Biochemist: The target is a KTSC domain-containing protein from Rhodanobacteraceae, with this sequence: MKPYRNRSGKSGVASYEAGKGYIRVRFVNDGLYEYTDATPGRLHVKNMQALAEAGIGLSTYISRFVRDRYARKLD

The starting binder is this nanobody, numbered sequentially: QVQLVESGGGVVQPGRSLRLSCAASGFTYSYALMGWYRQAPGKQRELVASIFVSSGLTNYADSVKGRFTISRDNSKNTMYLQMNSLKPEDTAVYYCARFDWGPGGDSDSKLYWGQGTQVTVSS

Predicted starting complex, target first:
Amino acid sequence: MKPYRNRSGKSGVASYEAGKGYIRVRFVNDGLYEYTDATPGRLHVKNMQALAEAGIGLSTYISRFVRDRYARKLD
Amino acid sequence: QVQLVESGGGVVQPGRSLRLSCAASGFTYSYALMGWYRQAPGKQRELVASIFVSSGLTNYADSVKGRFTISRDNSKNTMYLQMNSLKPEDTAVYYCARFDWGPGGDSDSKLYWGQGTQVTVSS
């Protein structure tokens, strides 16, 4: 898991792990969630990976576009 | 005051092409994701293609990859969707969207929609 840079200082995302066809996101006051090319889909996974690497916008992207469409909760 | 205006929709036969345009005005932020969404009657709105304003990184839904191309002309403040090899299942209202996130992220983020343009693919 890589620390999310949190360039805004206000993100609810603590860390992430990006790999081929998936991203795992750990939220500050919640658990670890996995998003995949199957759910919510490749387009969203690629956008989330780009935002995670940039360190800004990931939490808001999830709340606005992905919502609860994760593949699985890992904890 | 911010505004997104779509154009280029219409009725075409299968296999033909259309080019949608989205003219943007009033935006000052470079931290943005722009995209095209579509909504067929009775279905949920789906993201079709997206482009990050600063990096130019594009992503596509699997259903349109290889047929649709999103692009941007910064000099005209306009985003395009080139739609080739159109199929009846591409029939939908197409919406231009811009997702801005400011330095504050969550509370400063804003999602803007155009009014939509109808695309009908029918023989």
């Amino acid at each position: 898991m890589k620390p999310y840079r949190n360039r805004s200082g206000k993100s609810g995302v603590a860390s992430y792990e990006a790999g081929k066809g998936y991203i795992r996101v750990r939220f500050v006051n919640d658990g670890l969630y996995e998003y995949t090319d199957a759910t919510p889909g490749r387009l969203h996974v690629k956008n989330m990976q780009a935002l995670a690497e940039a360190g800004i916008g990931l939490s808001t992207y999830i709340s606005r576009f992905v919502r609860d469409r994760y593949a699985r909760k890992l904890d | 005051q911010v505004q997104l205006v779509e154009s280029g929709g219409g009725v075409v036969q299968p296999g033909r092409s259309l080019r949608l345009s989205c003219a943007a005005s009033g935006f000052t932020y470079s931290y943005a994701l722009m995209g095209w969404y579509r909504q067929a009657p009775g279905k949920q709105r789906e993201l079709v293609a997206s482009i990050f304003v600063s990096s130019g990184l594009t992503n596509y839904a699997d259903s349109v990859k290889g047929r649709f191309t999103i692009s941007r002309d910064n000099s005209k403040n306009t985003m395009y969707l080139q739609m080739n090899s159109l199929k009846p299942e591409d029939t939908a209202v197409y919406y231009c969207a811009r997702f801005d996130w400011g330095p504050g992220g969550d509370s400063d983020s804003k999602l803007y929609w155009g009014q939509g343009t109808q695309v009908t693919v029918s023989s």

Structural biologist: Every structure and binding effect we discuss is computed, not measured.

Biochemist: Suppose Leu111Lys is introduced into the binder's CDR3. What happens to binding?

Structural biologist: The starting design, our reference, has no reliable placement on the target, so its residues have no assignable contacts. Binding probably weakens. The mutant cannot be placed either, which leaves the loss unexplained.

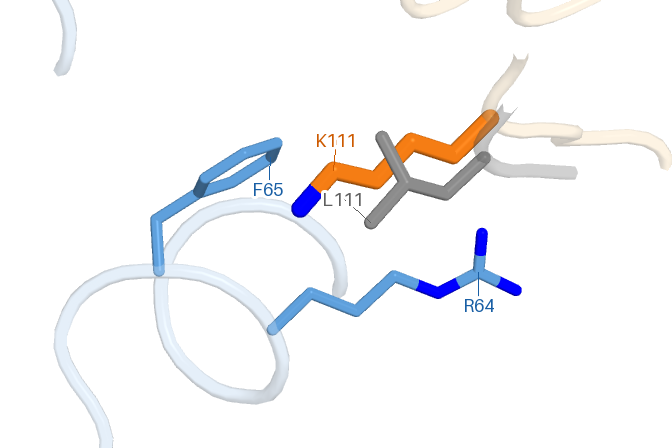
Leu111Lys near target Arg64 and Phe65, with the old side chain gray, the new one orange and target residues blue. Throughout, dashed lines are the polar contacts of just the one model drawn; only those that persist from model to model count as bonds in the text.

Biochemist: How does Gly104Leu, also in CDR3, look for binding?

Structural biologist: Unremarkable, with predicted binding about unchanged, so it is not kept. The leucine only grazes target Ser8 and Ile56, perhaps burying too little surface to matter.

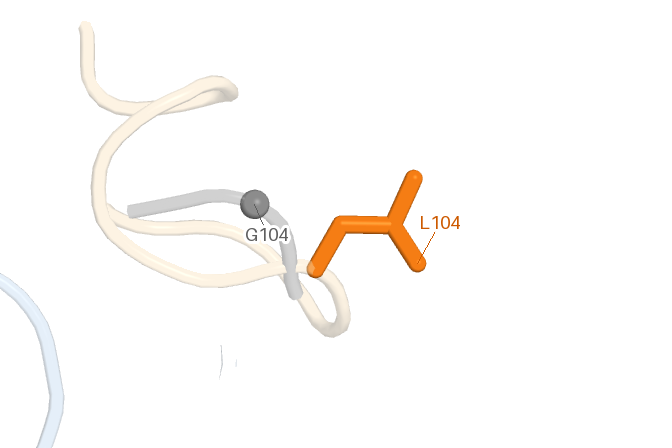
Gly104Leu, with the old binder laid onto the new pose and no target residue close enough to draw.

Biochemist: With Asn59Tyr in CDR2 and Gly105Trp in CDR3, would the binder hold on more firmly?

Structural biologist: No, less firmly, by prediction. Two added aromatic rings yield no settled binding mode, and neither can be blamed individually.

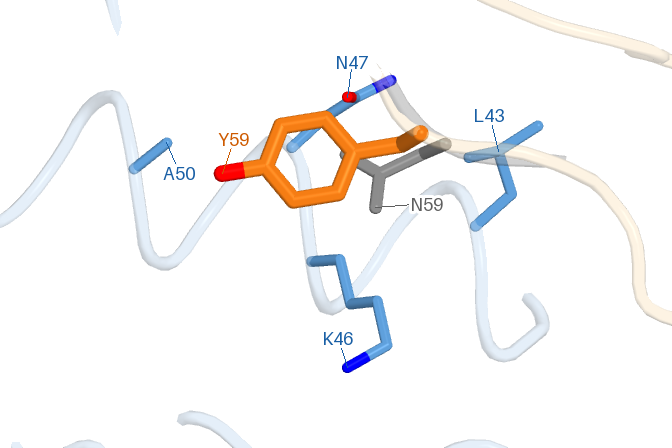
Asn59Tyr with target Leu43, Lys46, Asn47 and Ala50.

Biochemist: Estimate whether Phe52Asn in CDR2 with Trp101Met in CDR3 improves, impairs or maintains binding.

Structural biologist: The pair is expected to impair it. Removing two aromatics may cost useful nonpolar surface, but there is no dependable pose to support that.

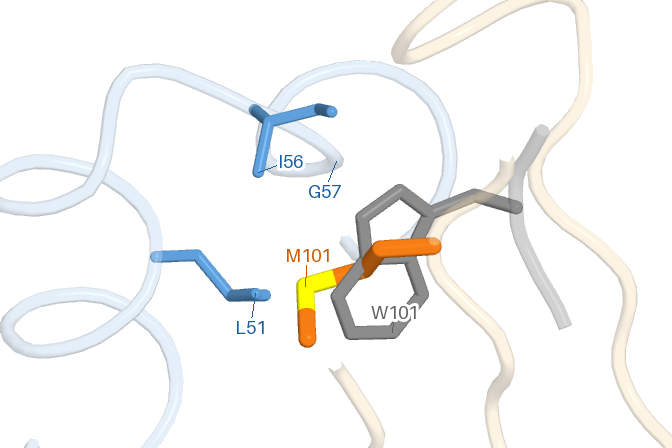
Trp101Met with target Leu51, Ile56 and Gly57.

Biochemist: How should a design with Pro103Trp and Gly104Glu in CDR3 rank against the reference?

Structural biologist: About level in predicted binding, so the reference stays. The loop gains bulk and a negative charge, yet its position on the target remains uncertain.

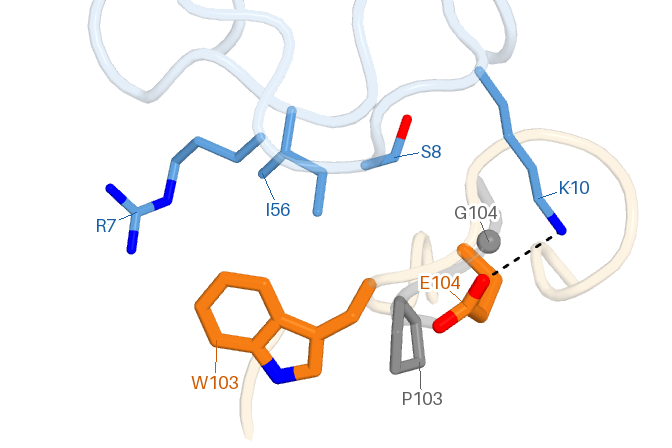
Pro103Trp and Gly104Glu with target Arg7, Ser8, Lys10 and Ile56.

Biochemist: What's the verdict on Ser50Asp with Asn59Glu, both in CDR2?

Structural biologist: Unfavorable: weaker predicted binding, again without a trustworthy pose. Carboxylates are costly to bury, which is one possible reason.

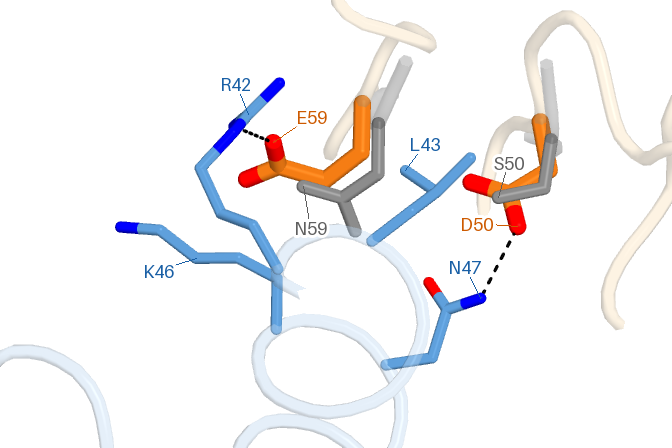
Ser50Asp and Asn59Glu with target Arg42, Leu43, Lys46 and Asn47.

Biochemist: Suppose Lys110Asn goes into CDR3. What happens?

Structural biologist: Little change is predicted, and the mutation is left behind. The asparagine finds no lasting partner on the target, consistent with a side chain that contributes little.

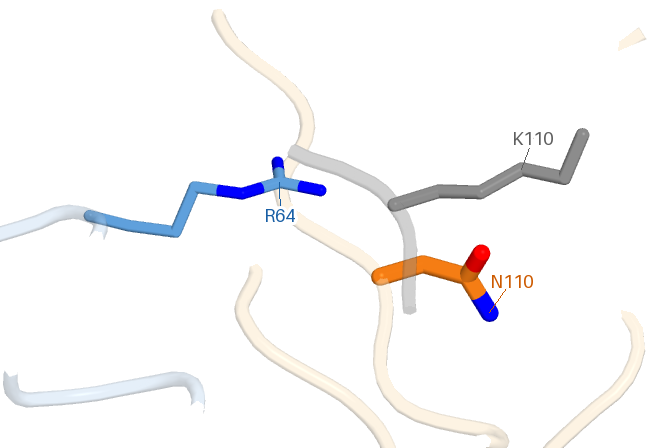
Lys110Asn with target Arg64.

Biochemist: How do Trp101Phe and Asp108Gly look together in CDR3?

Structural biologist: Promising: predicted binding improves, and this becomes the reference. The binder now has a defined pose, with its Phe101 against target Leu51 and Ile56, while its Gly108 makes no persistent contact. The smaller ring may fit that nonpolar patch better, or glycine may relax the loop; the two effects cannot be separated.

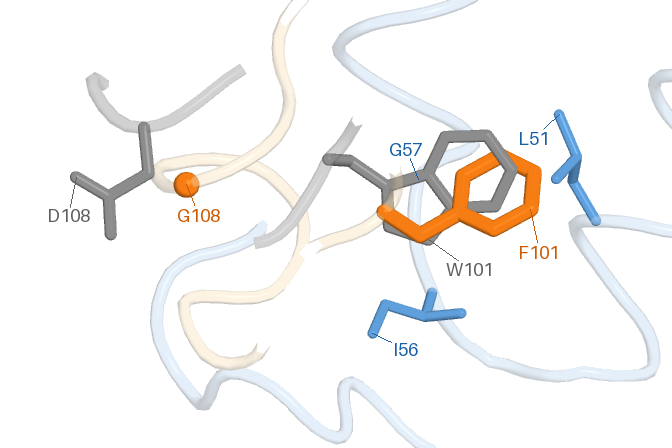
Trp101Phe and Asp108Gly with target Leu51, Ile56 and Gly57.

Biochemist: Would Phe101Gly with Asp106Asn make this reference hold on more firmly?

Structural biologist: Binder Phe101 rests on target Leu51 and Ile56. Binder Asp106, also in CDR3, hydrogen-bonds to target Tyr4 and Ser11, to the backbone of Gly57 and Ser59, and through its own backbone to Thr60. The mutant is predicted to hold far less firmly, and its pose becomes uncertain. Deleting one side chain while neutralizing a hydrogen-bonding hub may unseat the loop, though either change could dominate.

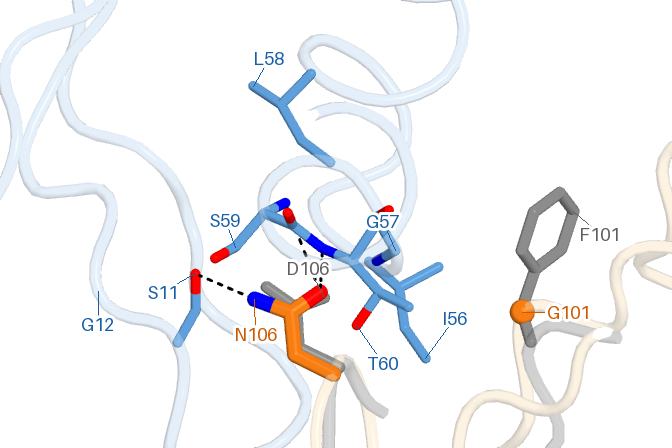
Phe101Gly and Asp106Asn with target Ser11, Ile56, Gly57, Ser59 and Thr60.

Biochemist: What is your estimate for Leu33Phe in CDR1?

Structural biologist: The leucine lies against target Asn47 and Tyr61. The mutation likely impairs binding, and the modelled complex loses its definition. A rigid ring may be too bulky for that space.

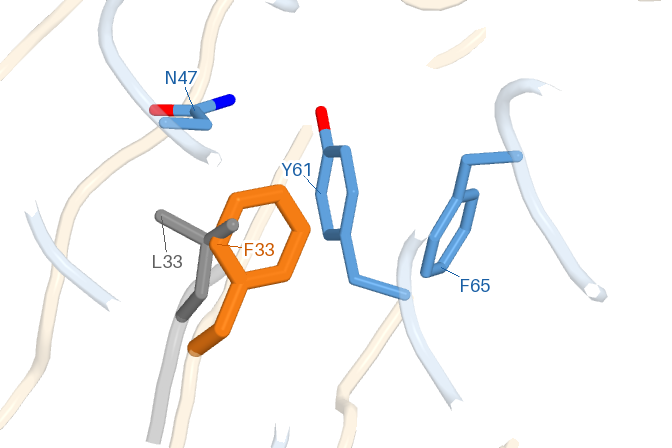
Leu33Phe with target Asn47, Tyr61 and Phe65.

Biochemist: Where does Phe52Leu with Asn59Trp rank?

Structural biologist: Both positions face a target helix. Binder Phe52 touches target Asn47 and Ala50, while binder Asn59 leans on target Leu43 and Lys46 and hydrogen-bonds to Asn47. Predicted binding falls below the reference, with no clear placement. Tryptophan probably cannot reproduce the small amide's hydrogen bond, and leucine may cover the helix less well.

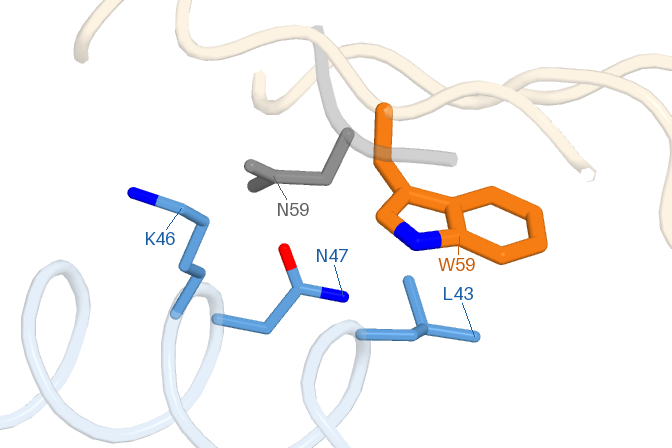
Asn59Trp with target Leu43, Lys46 and Asn47.

Biochemist: And the verdict on Phe101Ser with Ser107Asp in CDR3?

Structural biologist: The phenylalanine covers target Leu51 and Ile56, and binder Ser107 just brushes target Lys10. The verdict is indifferent: no real predicted change, so the reference stands. Binder Ser101 keeps target Ile56, and the aspartate skims target Lys10 and Thr60. Binder Tyr31, Leu47 and Leu111 gain contacts with target Ala54, Phe65 and Arg64, respectively, which may offset the lost ring.

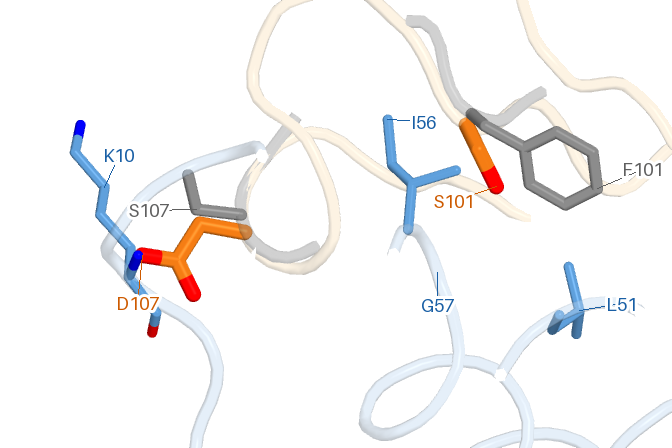
Phe101Ser and Ser107Asp with target Lys10, Leu51, Ile56 and Gly57.

Biochemist: Suppose the binder takes Ser50Phe and Gly104Ala. What happens?

Structural biologist: The serine hydrogen-bonds to target Asn47, and the glycine scarcely reaches target Ser8. Binding is expected to weaken, and no reliable pose remains. Phenylalanine lacks the hydroxyl and may crowd the helix, although the alanine could contribute too.

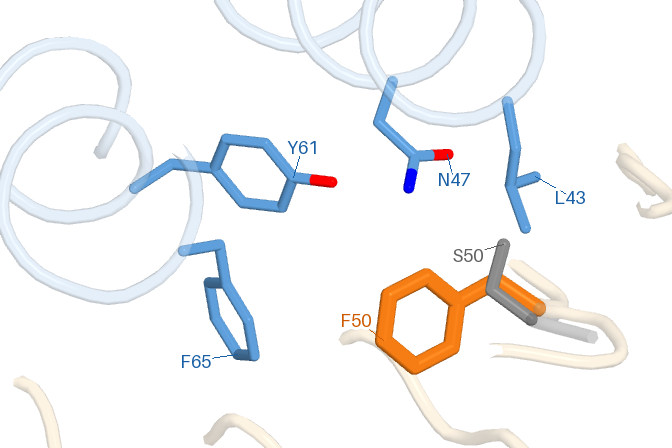
Ser50Phe with target Leu43, Asn47, Tyr61 and Phe65.

Biochemist: How do Tyr29Ser in CDR1 and Ser54Asn in CDR2 look?

Structural biologist: Neither original residue touches the target consistently. Predicted binding improves, and both mutations join the reference. The new residues make no stable contact either, and binder Asp106 loses its hydrogen bonds to target Tyr4 and the Ser59 backbone. The contacts don't explain this gain.

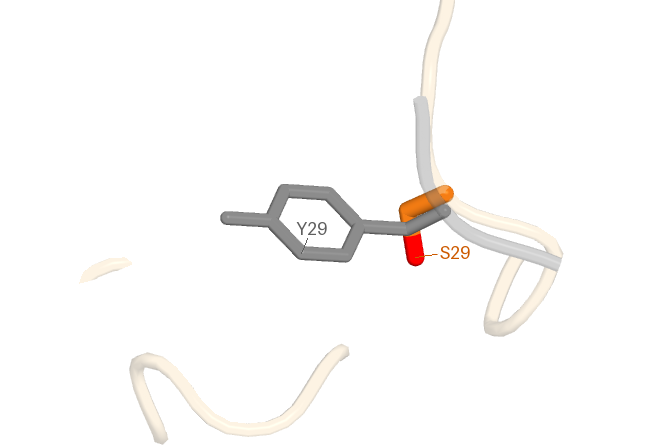
Tyr29Ser, with no target residue close enough to draw.

Biochemist: With Tyr31Phe in CDR1, would the binder hold on more firmly?

Structural biologist: The tyrosine makes only glancing contact with target Arg7. The prediction is a weaker hold, so the reference stays. The phenylalanine does settle against target Ile56, so the contacts offer no clear reason for the loss.

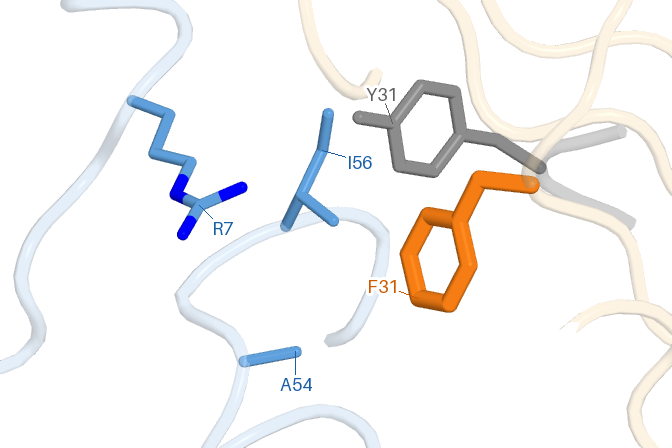
Tyr31Phe with target Arg7, Ala54 and Ile56.

Biochemist: Estimate the effect of Phe52Gln with Asn59Thr.

Structural biologist: Binder Phe52 now spans target Asn47, Ala50 and Leu51, and binder Asn59 still meets target Leu43 and Lys46 and hydrogen-bonds to Asn47. The pair is predicted to impair binding greatly, leaving no convincing pose. Glutamine offers no aromatic face, and threonine may be too short for the hydrogen bond, so both footholds on the helix could suffer.

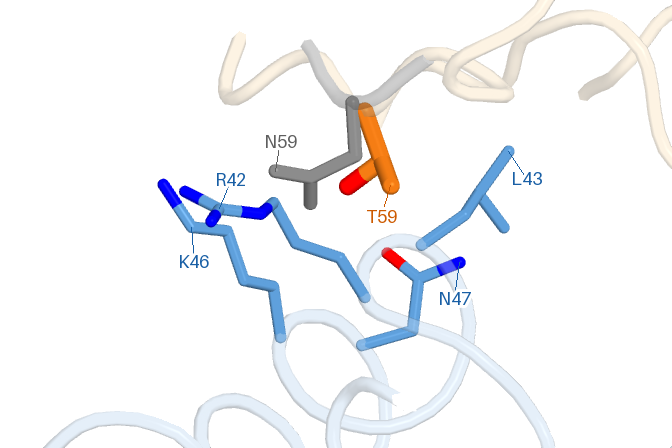
Asn59Thr, laid onto the earlier design's pose, with target Arg42, Leu43, Lys46 and Asn47.

Biochemist: How does Tyr31Phe rank when combined with Ser109Gly in CDR3?

Structural biologist: In the reference, the tyrosine grazes target Arg7 and the serine sits against target Thr60. This design ranks far above it in predicted binding and replaces it. Binder Phe31 lies on target Leu51, Ile56 and Gly57, while the glycine has no regular partner. Binder Phe101 trades target Ile56 for Thr60 and Tyr61, binder Phe99 trades target Tyr61 for Arg64, and binder Phe52 leaves target Ala50.

Since Tyr31Phe alone is unfavorable, Ser109Gly makes the difference in this pairing, though its effect by itself is unknown. Removing the serine may let CDR3 shift and make room for the binder's Phe31.

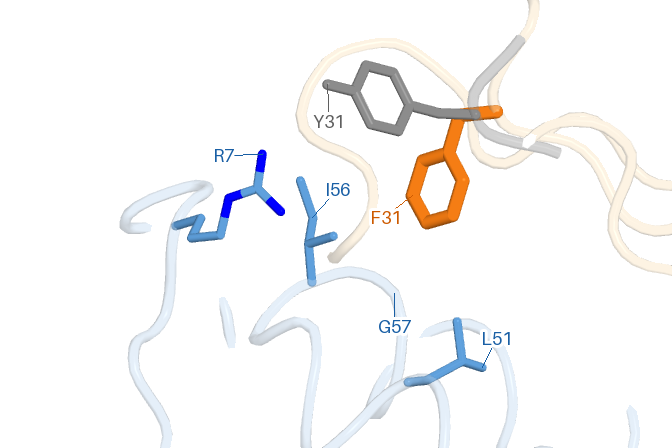
Tyr31Phe with target Arg7, Leu51, Ile56 and Gly57.

Biochemist: What's the verdict on Leu111Trp in CDR3?

Structural biologist: The leucine rests against target Arg64. The verdict is favorable: stronger predicted binding, and the mutation is kept. Tryptophan contacts target Phe65 instead, as binder Leu33 and framework Leu47 now also do. Binder Leu33 leaves target Tyr61, and binder Ser50 gains target Leu43. The broad ring plausibly completes a hydrophobic cluster around the target's Phe65.

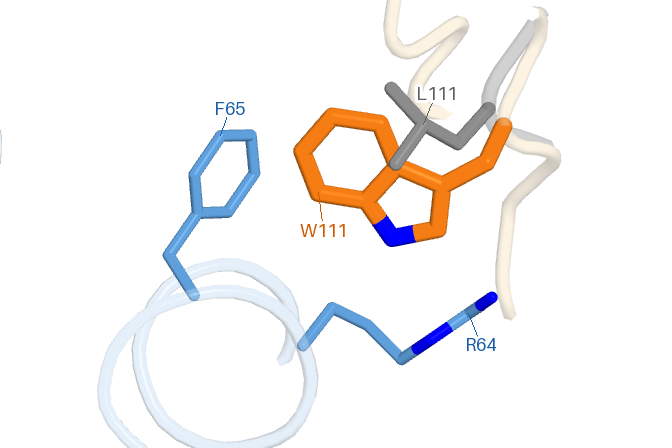
Leu111Trp with target Arg64 and Phe65.

Biochemist: Which design is best overall?

Structural biologist: That one, carrying Tyr29Ser, Tyr31Phe, Ser54Asn, Trp101Phe, Asp108Gly, Ser109Gly and Leu111Trp. It has a confidently modelled interface and far better predicted binding than the start. Its sequence is: QVQLVESGGGVVQPGRSLRLSCAASGFTSSFALMGWYRQAPGKQRELVASIFVNSGLTNYADSVKGRFTISRDNSKNTMYLQMNSLKPEDTAVYYCARFDFGPGGDSGGKWYWGQGTQVTVSS

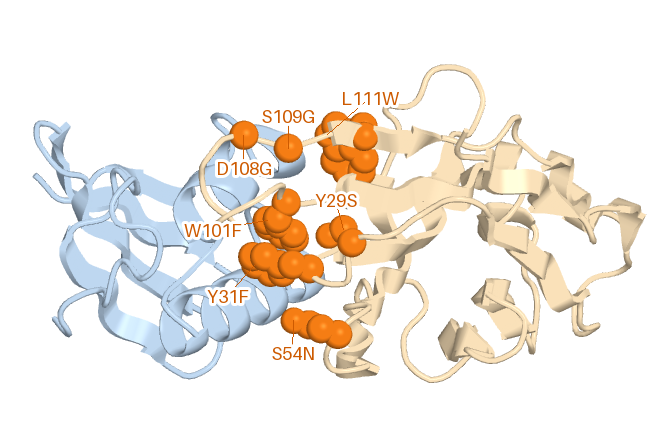
The final complex, with the target pale blue, the binder pale orange and side chains that differ from the start as orange spheres.

Biochemist: So what does this target want from a binder?

Structural biologist: The predictions favor nonpolar cover for two patches. Binder Phe31 and Phe101 share the area around target Leu51, Ile56 and Tyr61, although an earlier design tolerates serine at binder position 101 alongside Ser107Asp. Binder Leu33, Leu47, Phe99 and Trp111 surround target Phe65.

They also favor small polar partners. Binder Ser50 and Asn59 hydrogen-bond to target Asn47, with the binder's Phe52 ring alongside. Binder Asp106 bonds to target Ser8, Ser59, Thr60 and the Gly57 backbone. The backbone of binder Gly109 now bonds to target Arg64, and framework Asp62 forms a salt bridge with target Arg42, though the binder's Lys65 puts a like charge nearby.

They disfavor phenylalanine at binder position 33, lysine at 111, and Phe31 without Gly109. Every design replacing binder Ser50, Phe52, Asn59 or Asp106 also fares worse, though always with a second mutation that could share the blame. The favored approach is to preserve those residues and fit aromatic rings onto the nearby patches, with glycines in CDR3 that may give them room.